# Tuning a minibinder against a putative plant kinase

A lone tyrosine, in a loop just past a short strand, marks a leucine-rich site on the target, a putative non-specific serine/threonine protein kinase from Pentapetalae. The sequence used here may be a single domain of it.

Target: MAATCLTMAAPQTNITIYQYALLALKARITSDPRNLIFTNWSTTTPICNWVGVTCGARHLRAATLNLSYFGLACTIPPKLGNLSFLVDLDITNNNFHRFLPQELACLRRLKLISLGYNKFTGMFPA

Starting minibinder: DQEEVLLNAIKLQNAAQSKYFDKSFKKFKKAAKKHGYDYSLEIIEEDEEEGIKDLLLSFGSKKEGNKFSMTLLYKKQ

Predicted complex (target, then binder):
């Protein structure tokens, strides 16, 4: 088991952990051609109002992250594994590249993951 | 459990363009069998000129009610 899951998968995390994870993702975006994230994901609004983010009705934490067909050029930060309430992750049809961080395995509540039609080359691409 | 299976799937995707792909797939299959996961790996597109294949990895457990899919950009080493 990776040591990283022990530190971030723990229960009792506050809502700012989820905001920081999504901001870490925003910081990895090099192209947002539809201008969906750069203008909308702002610290002046709750993450539940951010485009692509849907929160659970009871716990009010990010449950769905759907960025499919946004045309994003991006890499996935390890901090994305801190979205401990995430059930659905869909980044289909973007230009996500490089590798998948192993911290995504810490998302114990995931029921659906869709990573297709991206530019992931893996670690140490040839 | 889901963590072990998903971790090995992530490692497999990260190895898709490396010489370790076959070894990583073997480890993924072992983890899936251990935890009762079904899986499939299908070719959905090929670029014979570049030696690249898009492989669709699908896996999940009826017991846990999950379903995962990811496209591996396989490149033969």
């Amino acid at each position: 088991m990776a040591a990283t899951c022990l530190t971030m998968a723990a229960p009792q995390t506050n809502i700012t952990i989820y905001q920081y994870a999504l901001l870490a993702l925003k910081a990895r975006i090099t192209s947002d051609p539809r201008n969906l994230i750069f203008t909308n994901w702002s610290t002046t609004t709750p993450i539940c109002n951010w485009v692509g983010v849907t929160c659970g009705a009871r716990h009010l934490r990010a449950a769905t992250l759907n960025l499919s067909y946004f045309g994003l050029a991006c890499t996935i930060p390890p901090k994305l594994g801190n979205l401990s309430f995430l059930v659905d992750l869909d980044i289909t049809n973007n230009n996500f590249h490089r590798f998948l961080p192993q911290e995504l395995a810490c998302l114990r509540r995931l029921k659906l993951i869709s990573l297709g039609y991206n530019k992931f080359t893996g670690m140490f691409p040839a | 459990d889901q963590e072990e299976v998903l971790l090995n799937a992530i490692k497999l995707q990260n190895a898709a363009q490396s010489k370790y792909f076959d070894k990583s797939f073997k480890k993924f299959k072992k983890a899936a069998k251990k935890h009762g996961y079904d899986y499939s790996l299908e070719i959905i597109e090929e670029d014979e000129e570049e030696g690249i294949k898009d492989l669709l990895l699908s896996f999940g457990s009826k017991k846990e009610g999950n379903k995962f899919s990811m496209t591996l950009l396989y490149k033969k080493q």

The binder has 77 residues, so any higher number belongs to the target. Its first helix lies against target Leu100 and Ala105, while its third strand pairs with the target backbone at Lys111 and Ile113. The structures and binding effects described here, however believable, are computed rather than measured. Each step mutates the best design so far.

## Step 1: p.Leu6Ile

Binder Leu6, in the first helix, rests against target Ala105. With isoleucine, computed binding is essentially unchanged, and leucine stays. Ile6 meets the same alanine, suggesting that either hydrophobic shape fits.

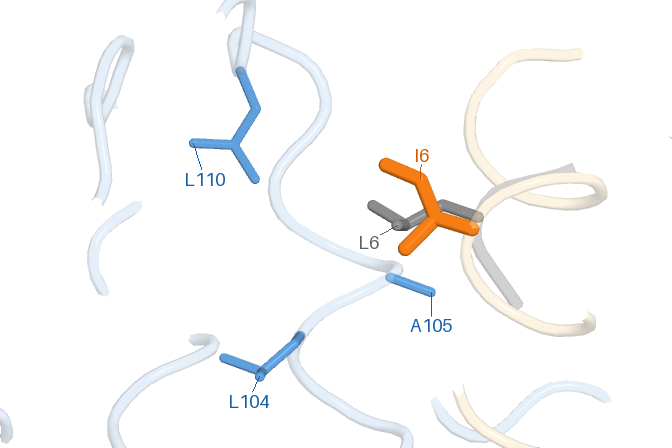
The p.Leu6Ile mutation, with the old side chain gray, the new one orange, and target Leu104, Ala105 and Leu110 blue. Only one of the repeated predictions is pictured each time, with dashes for its possible hydrogen bonds; only those that persist from model to model count as bonds in the text.

## Step 2: p.Lys67Arg

Binder Lys67, in the third strand, hydrogen-bonds backbone to backbone with target Lys111. The predicted effect is neutral, so the mutation is dropped. Arg67 extends the pairing to Ile113, but such main-chain bonds probably depend little on which basic side chain is present.

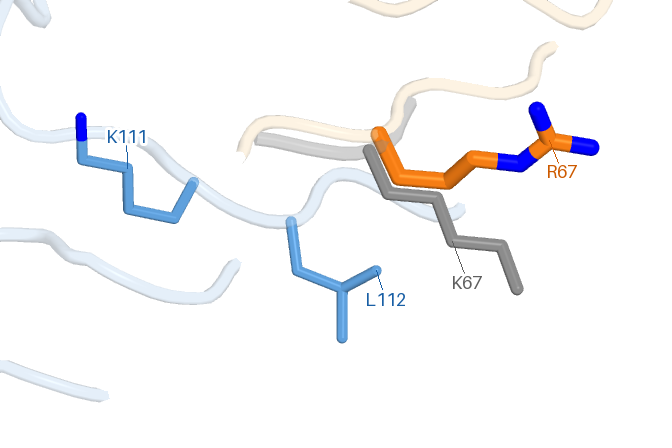
The p.Lys67Arg mutation beside target Lys111 and Leu112.

## Step 3: p.Thr71Asp

Further along that strand, binder Thr71 only grazes target Gly116 and Tyr117. Predicted affinity rises, and the mutation is carried forward. Asp71 sits against Gly116 and hydrogen-bonds to the backbone of Tyr117 and Asn118. A carboxylate is a good partner for a loop's exposed backbone NH groups, which likely explains the gain.

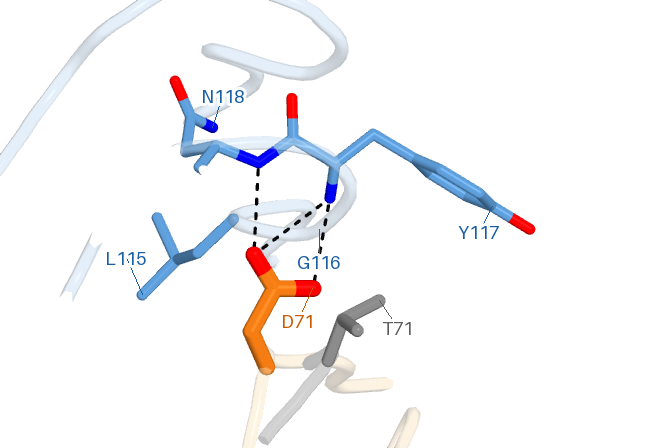
The p.Thr71Asp mutation with target Leu115, Gly116, Tyr117 and Asn118.

## Step 4: p.Ile10Arg

Binder Ile10, in the first helix, nestles among target Leu100, Gln102, Leu104 and Ala105. The result is a large predicted loss, and isoleucine stays. Arg10 touches Leu100, Pro101 and Gln102 and bonds to the Leu100 backbone, but leaves Leu104 and Ala105. The new hydrogen bond apparently cannot repay the lost hydrophobic packing.

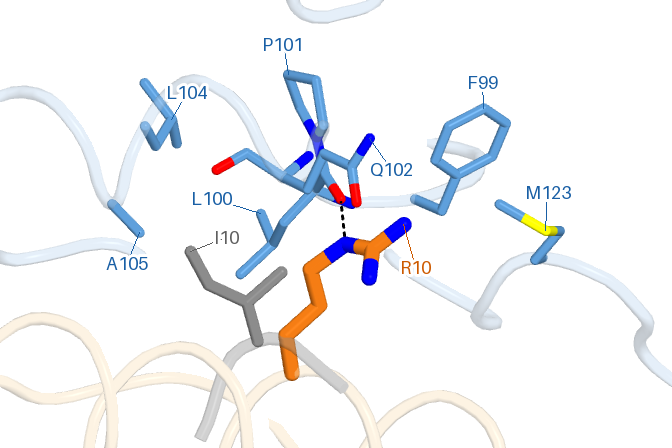
The p.Ile10Arg mutation among target residues including Leu100, Pro101, Gln102, Leu104 and Ala105.

## Step 5: p.Gln13Ala

One helical turn onward, binder Gln13 leans on target Leu100. Alanine is predicted to stabilize the complex and joins the best design so far. Ala13 hardly reaches the target, but neighboring Asn14 gains packing against Phe99, Leu100 and Gly122. Removing a long polar side chain may let the helix settle more snugly.

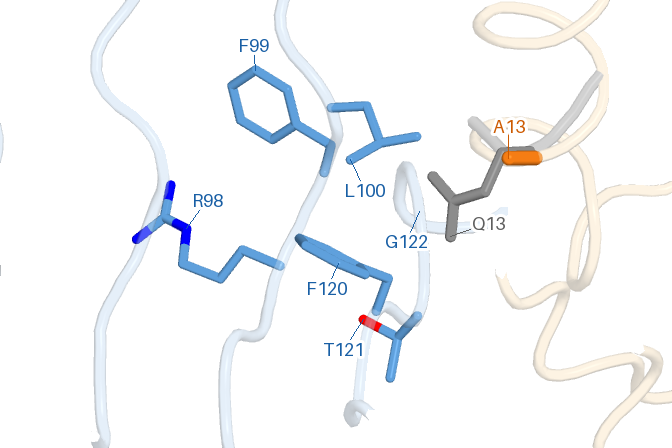
The p.Gln13Ala mutation near target Phe99, Leu100, Phe120 and Gly122.

## Step 6: p.Ala13Glu

Binder Ala13 makes only glancing contact with target Leu100 and Gly122. Computed binding goes down sharply, so alanine remains. Glu13 presses on Leu100, while contacts elsewhere disappear, including the bond from Asp71 to Asn118. A long polar group seems unwelcome beside this leucine, especially when charged.

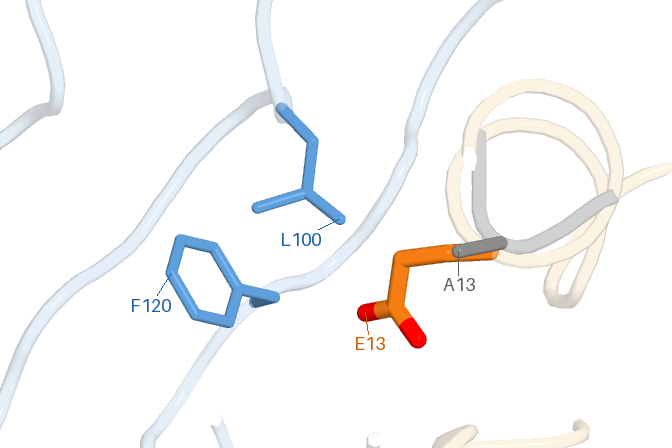
The p.Ala13Glu mutation with target Leu100 and Phe120.

## Step 7: p.Leu7Lys/p.Asn14Glu

In the binder's first helix, Leu7 touches target Gln102 and Ala105. Asn14 contacts Phe99, Leu100 and Gly122 and hydrogen-bonds to the backbone of Leu100 and Met123. Predicted affinity falls steeply, and both mutations are discarded.

Lys7 retains only Ala105, and Glu14 loses the hydrogen bonds and nearly all contact. Unlike asparagine, charged glutamate has no side-chain hydrogen-bond donor. That may matter here, although either mutation could be responsible.

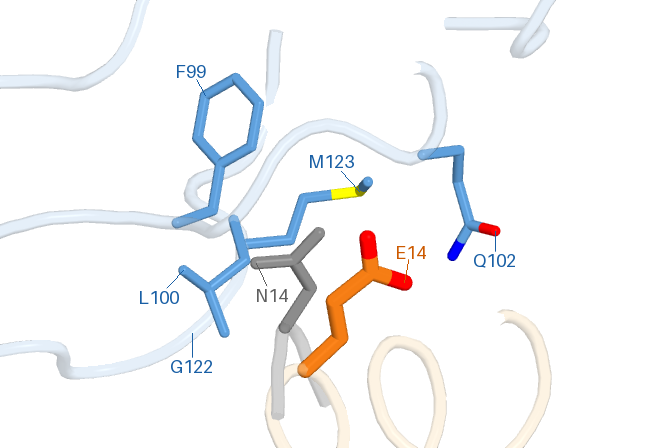
The p.Asn14Glu mutation with target Phe99, Leu100, Gln102, Gly122 and Met123.

## Step 8: p.Ile10Ala/p.Phe68Tyr

Binder Ile10 occupies the patch around target Leu100 and Leu104, while Phe68, in the third strand, lies against Leu110, Leu112 and Ile113. The predicted effect is strongly negative, and the pair is rejected. No reliable bound arrangement emerges, so contacts cannot explain the result. Shrinking one hydrophobic side chain and adding a hydroxyl to another could each contribute.

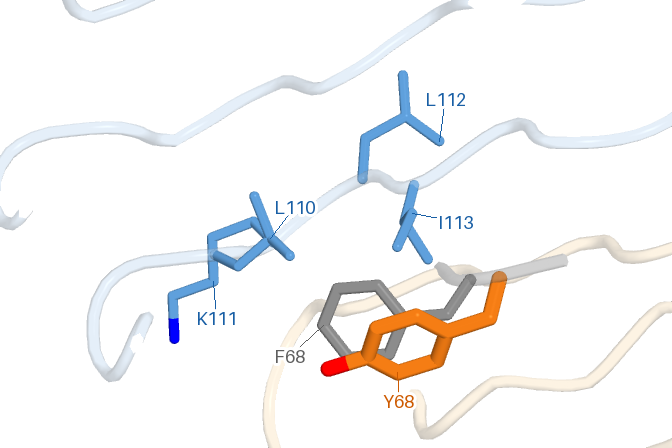
The p.Phe68Tyr mutation with target Leu110, Lys111, Leu112 and Ile113.

## Step 9: p.Tyr20Glu/p.Leu73Lys

Binder Tyr20, in the second helix, touches target Ala126, and Leu73, in the third strand, meets Lys119, Phe120 and Thr121. Together the mutations give a predicted gain, and both are kept.

Glu20 has no persistent target contact, and Lys73 merely brushes Phe120. Elsewhere, Asn14 trades packing on Gly122 for Met123, and binder Leu56 reaches Tyr117. The binder may seat itself differently, but the contacts give no clear cause, and neither mutation can be credited alone.

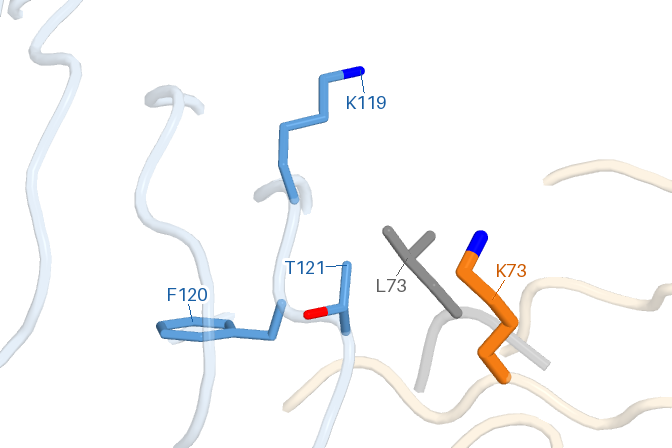
The p.Leu73Lys mutation beside target Lys119, Phe120 and Thr121.

## Step 10: p.Ser18Trp/p.Leu56Thr

Binder Ser18, in a loop, skims target Phe124, while Leu56, in the second strand, rests on Tyr117. The pair is predicted to destabilize the complex greatly and is set aside. Trp18 reaches Met123, but Thr56 and binder Ile44 are both off Tyr117, and strand bonds to Ile113 and Leu115 are lost. These losses plausibly outweigh the new contact, whichever mutation causes them.

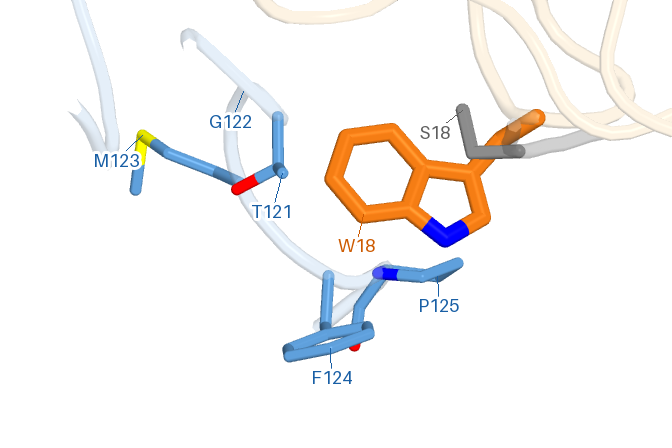
The p.Ser18Trp mutation along target residues Thr121 through Pro125.

## Step 11: p.Leu6Ser

Binder Leu6 still lies against target Ala105. Serine brings a large predicted loss and is not adopted. Ser6 also touches Ala105, though Leu56 loses Tyr117. Since isoleucine is tolerated, position 6 probably needs hydrophobic bulk that a small polar residue cannot supply.

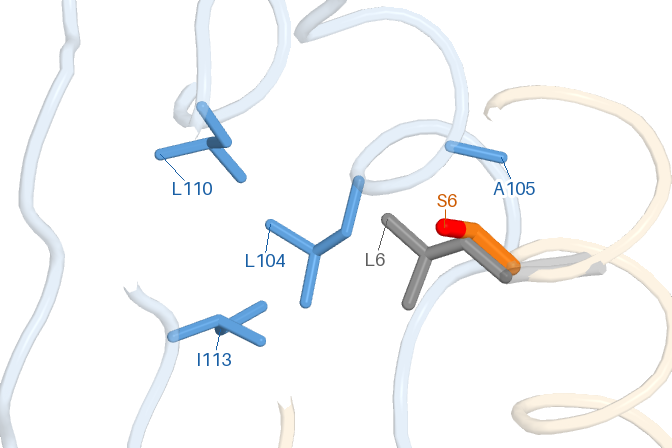
The p.Leu6Ser mutation with target Leu104, Ala105, Leu110 and Ile113.

## Step 12: p.Lys67Arg

In the best design so far, Lys67 pairs with the backbone of both target Lys111 and Ile113. Predicted affinity holds about level, and lysine stays. Arg67 makes the same bonds, again suggesting that the main chain does the work.

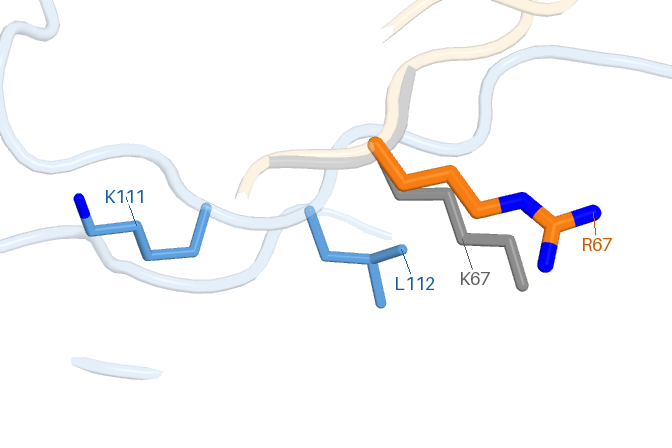
The p.Lys67Arg mutation next to target Lys111 and Leu112.

## Step 13: p.Ala16Trp/p.Ser18Trp

In a binder loop, Ala16 lightly touches target Thr121, Gly122 and Phe124, and Ser18 just reaches Phe124. Computed binding goes down substantially, so neither mutation is kept. Trp16 lies against Thr121, while Trp18 finds no lasting partner. The contacts do not explain the loss, though such large rings may strain the loop.

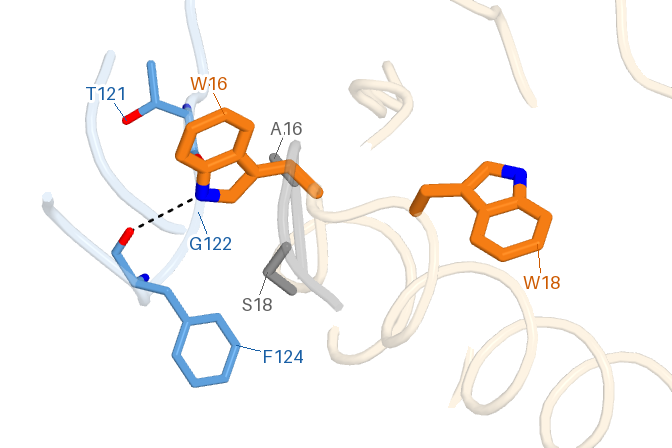
The p.Ala16Trp/p.Ser18Trp mutations near target Thr121, Gly122 and Phe124.

## Step 14: p.Asn66Tyr/p.Phe68Tyr

On the binder's third strand, Asn66 touches target Lys111, and Phe68 spans Leu110 through Ile113. Predicted affinity falls a long way, and the pair is dropped.

Tyr66 still meets Lys111. Tyr68 bonds to the Leu110 backbone but gives up packing on Lys111 and Leu112, and binder Glu64 loses its bond to Lys111. Accommodating the hydroxyl may displace the ring at position 68, although that mutation is not tested alone.

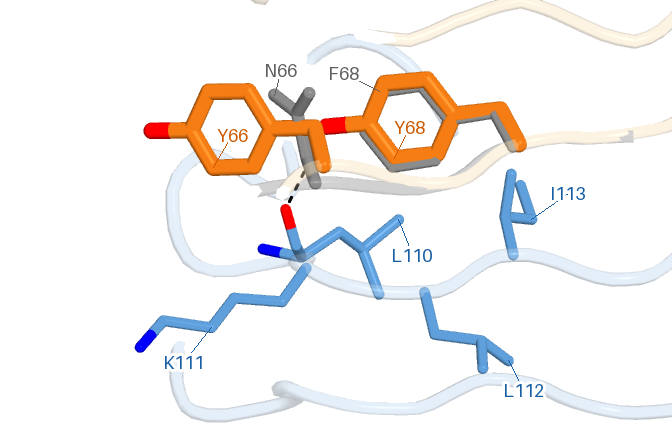
The p.Asn66Tyr/p.Phe68Tyr mutations along target residues Leu110 through Ile113.

## Step 15: p.Asp71Tyr

Binder Asp71 touches target Gly116 and bonds to the backbone of Tyr117 and Asn118. The predicted effect is heavily negative, so aspartate remains. Tyr71 lies against Gly116 and Tyr117 without those bonds, and the salt bridge from binder Glu3 to Arg108 also disappears. Like threonine, tyrosine seems unable to engage this loop as a compact carboxylate does.

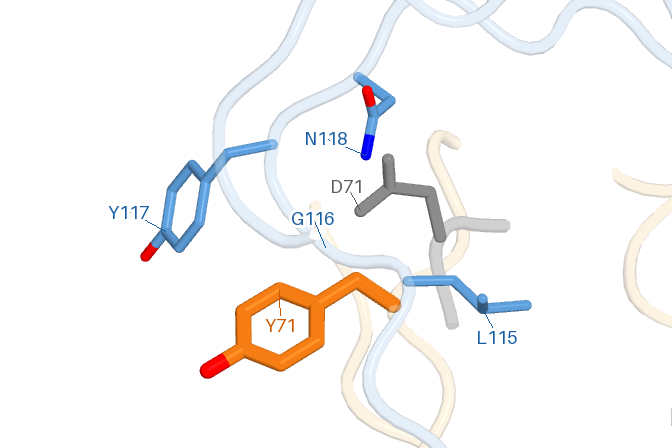
The p.Asp71Tyr mutation with target Leu115, Gly116, Tyr117 and Asn118.

## Step 16: p.Glu3Lys

Binder Glu3, early in the first helix, touches target Ala105 and forms a salt bridge with Arg108. Reversing the charge leaves computed binding about the same, and glutamate stays. Lys3 keeps the Ala105 contact without the bridge, which suggests that this ion pair adds little, perhaps because water competes for it.

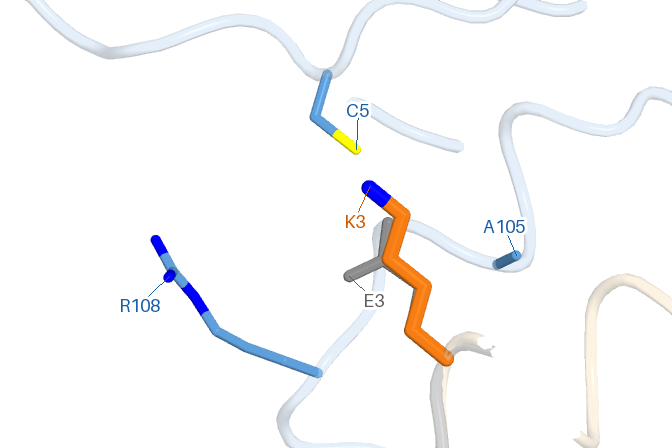
The p.Glu3Lys mutation with target Cys5, Ala105 and Arg108.

## The resulting design

The overall best design carries p.Gln13Ala/p.Tyr20Glu/p.Thr71Asp/p.Leu73Lys. It shows a large predicted gain over the start, with a confidently modelled interface.

Final sequence: DQEEVLLNAIKLANAAQSKEFDKSFKKFKKAAKKHGYDYSLEIIEEDEEEGIKDLLLSFGSKKEGNKFSMDLKYKKQ

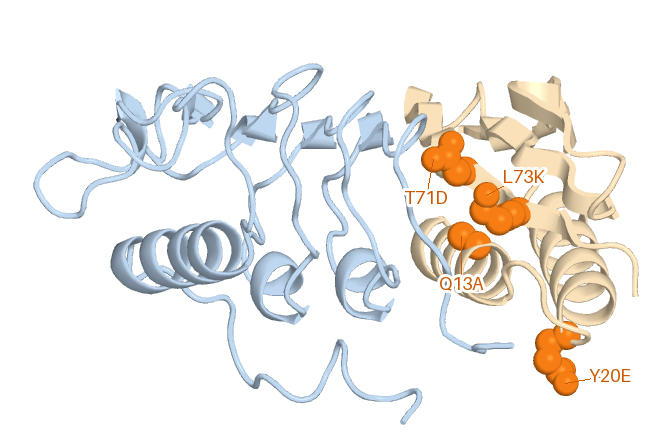
The whole final complex, with the target pale blue, the binder pale orange, and side chains that differ from the start as orange spheres.

## What this target wants

On the binder's first helix, the predictions favor hydrophobic side chains facing the patch around target Leu100 and Ala105: leucine or isoleucine at position 6, and isoleucine at 10. They favor a small alanine at 13, beside an Asn14 that bonds to the target backbone. On the third strand, they favor backbone pairing through positions 67 and 69, Phe68 against the target's aliphatic residues, and aspartate at 71 to grip the Tyr117 loop. Binder Ile44 and Leu56 cover that tyrosine.

Support for Leu7, Asn14, Leu56 and Phe68, and for Glu20 with Lys73, comes only from paired mutations. Lysine at 3 and arginine at 67 make little predicted difference. The predictions disfavor serine at 6, arginine at 10, glutamate at 13 and tyrosine at 71, along with the tested pairs that put tryptophan at 18 or tyrosine at 68.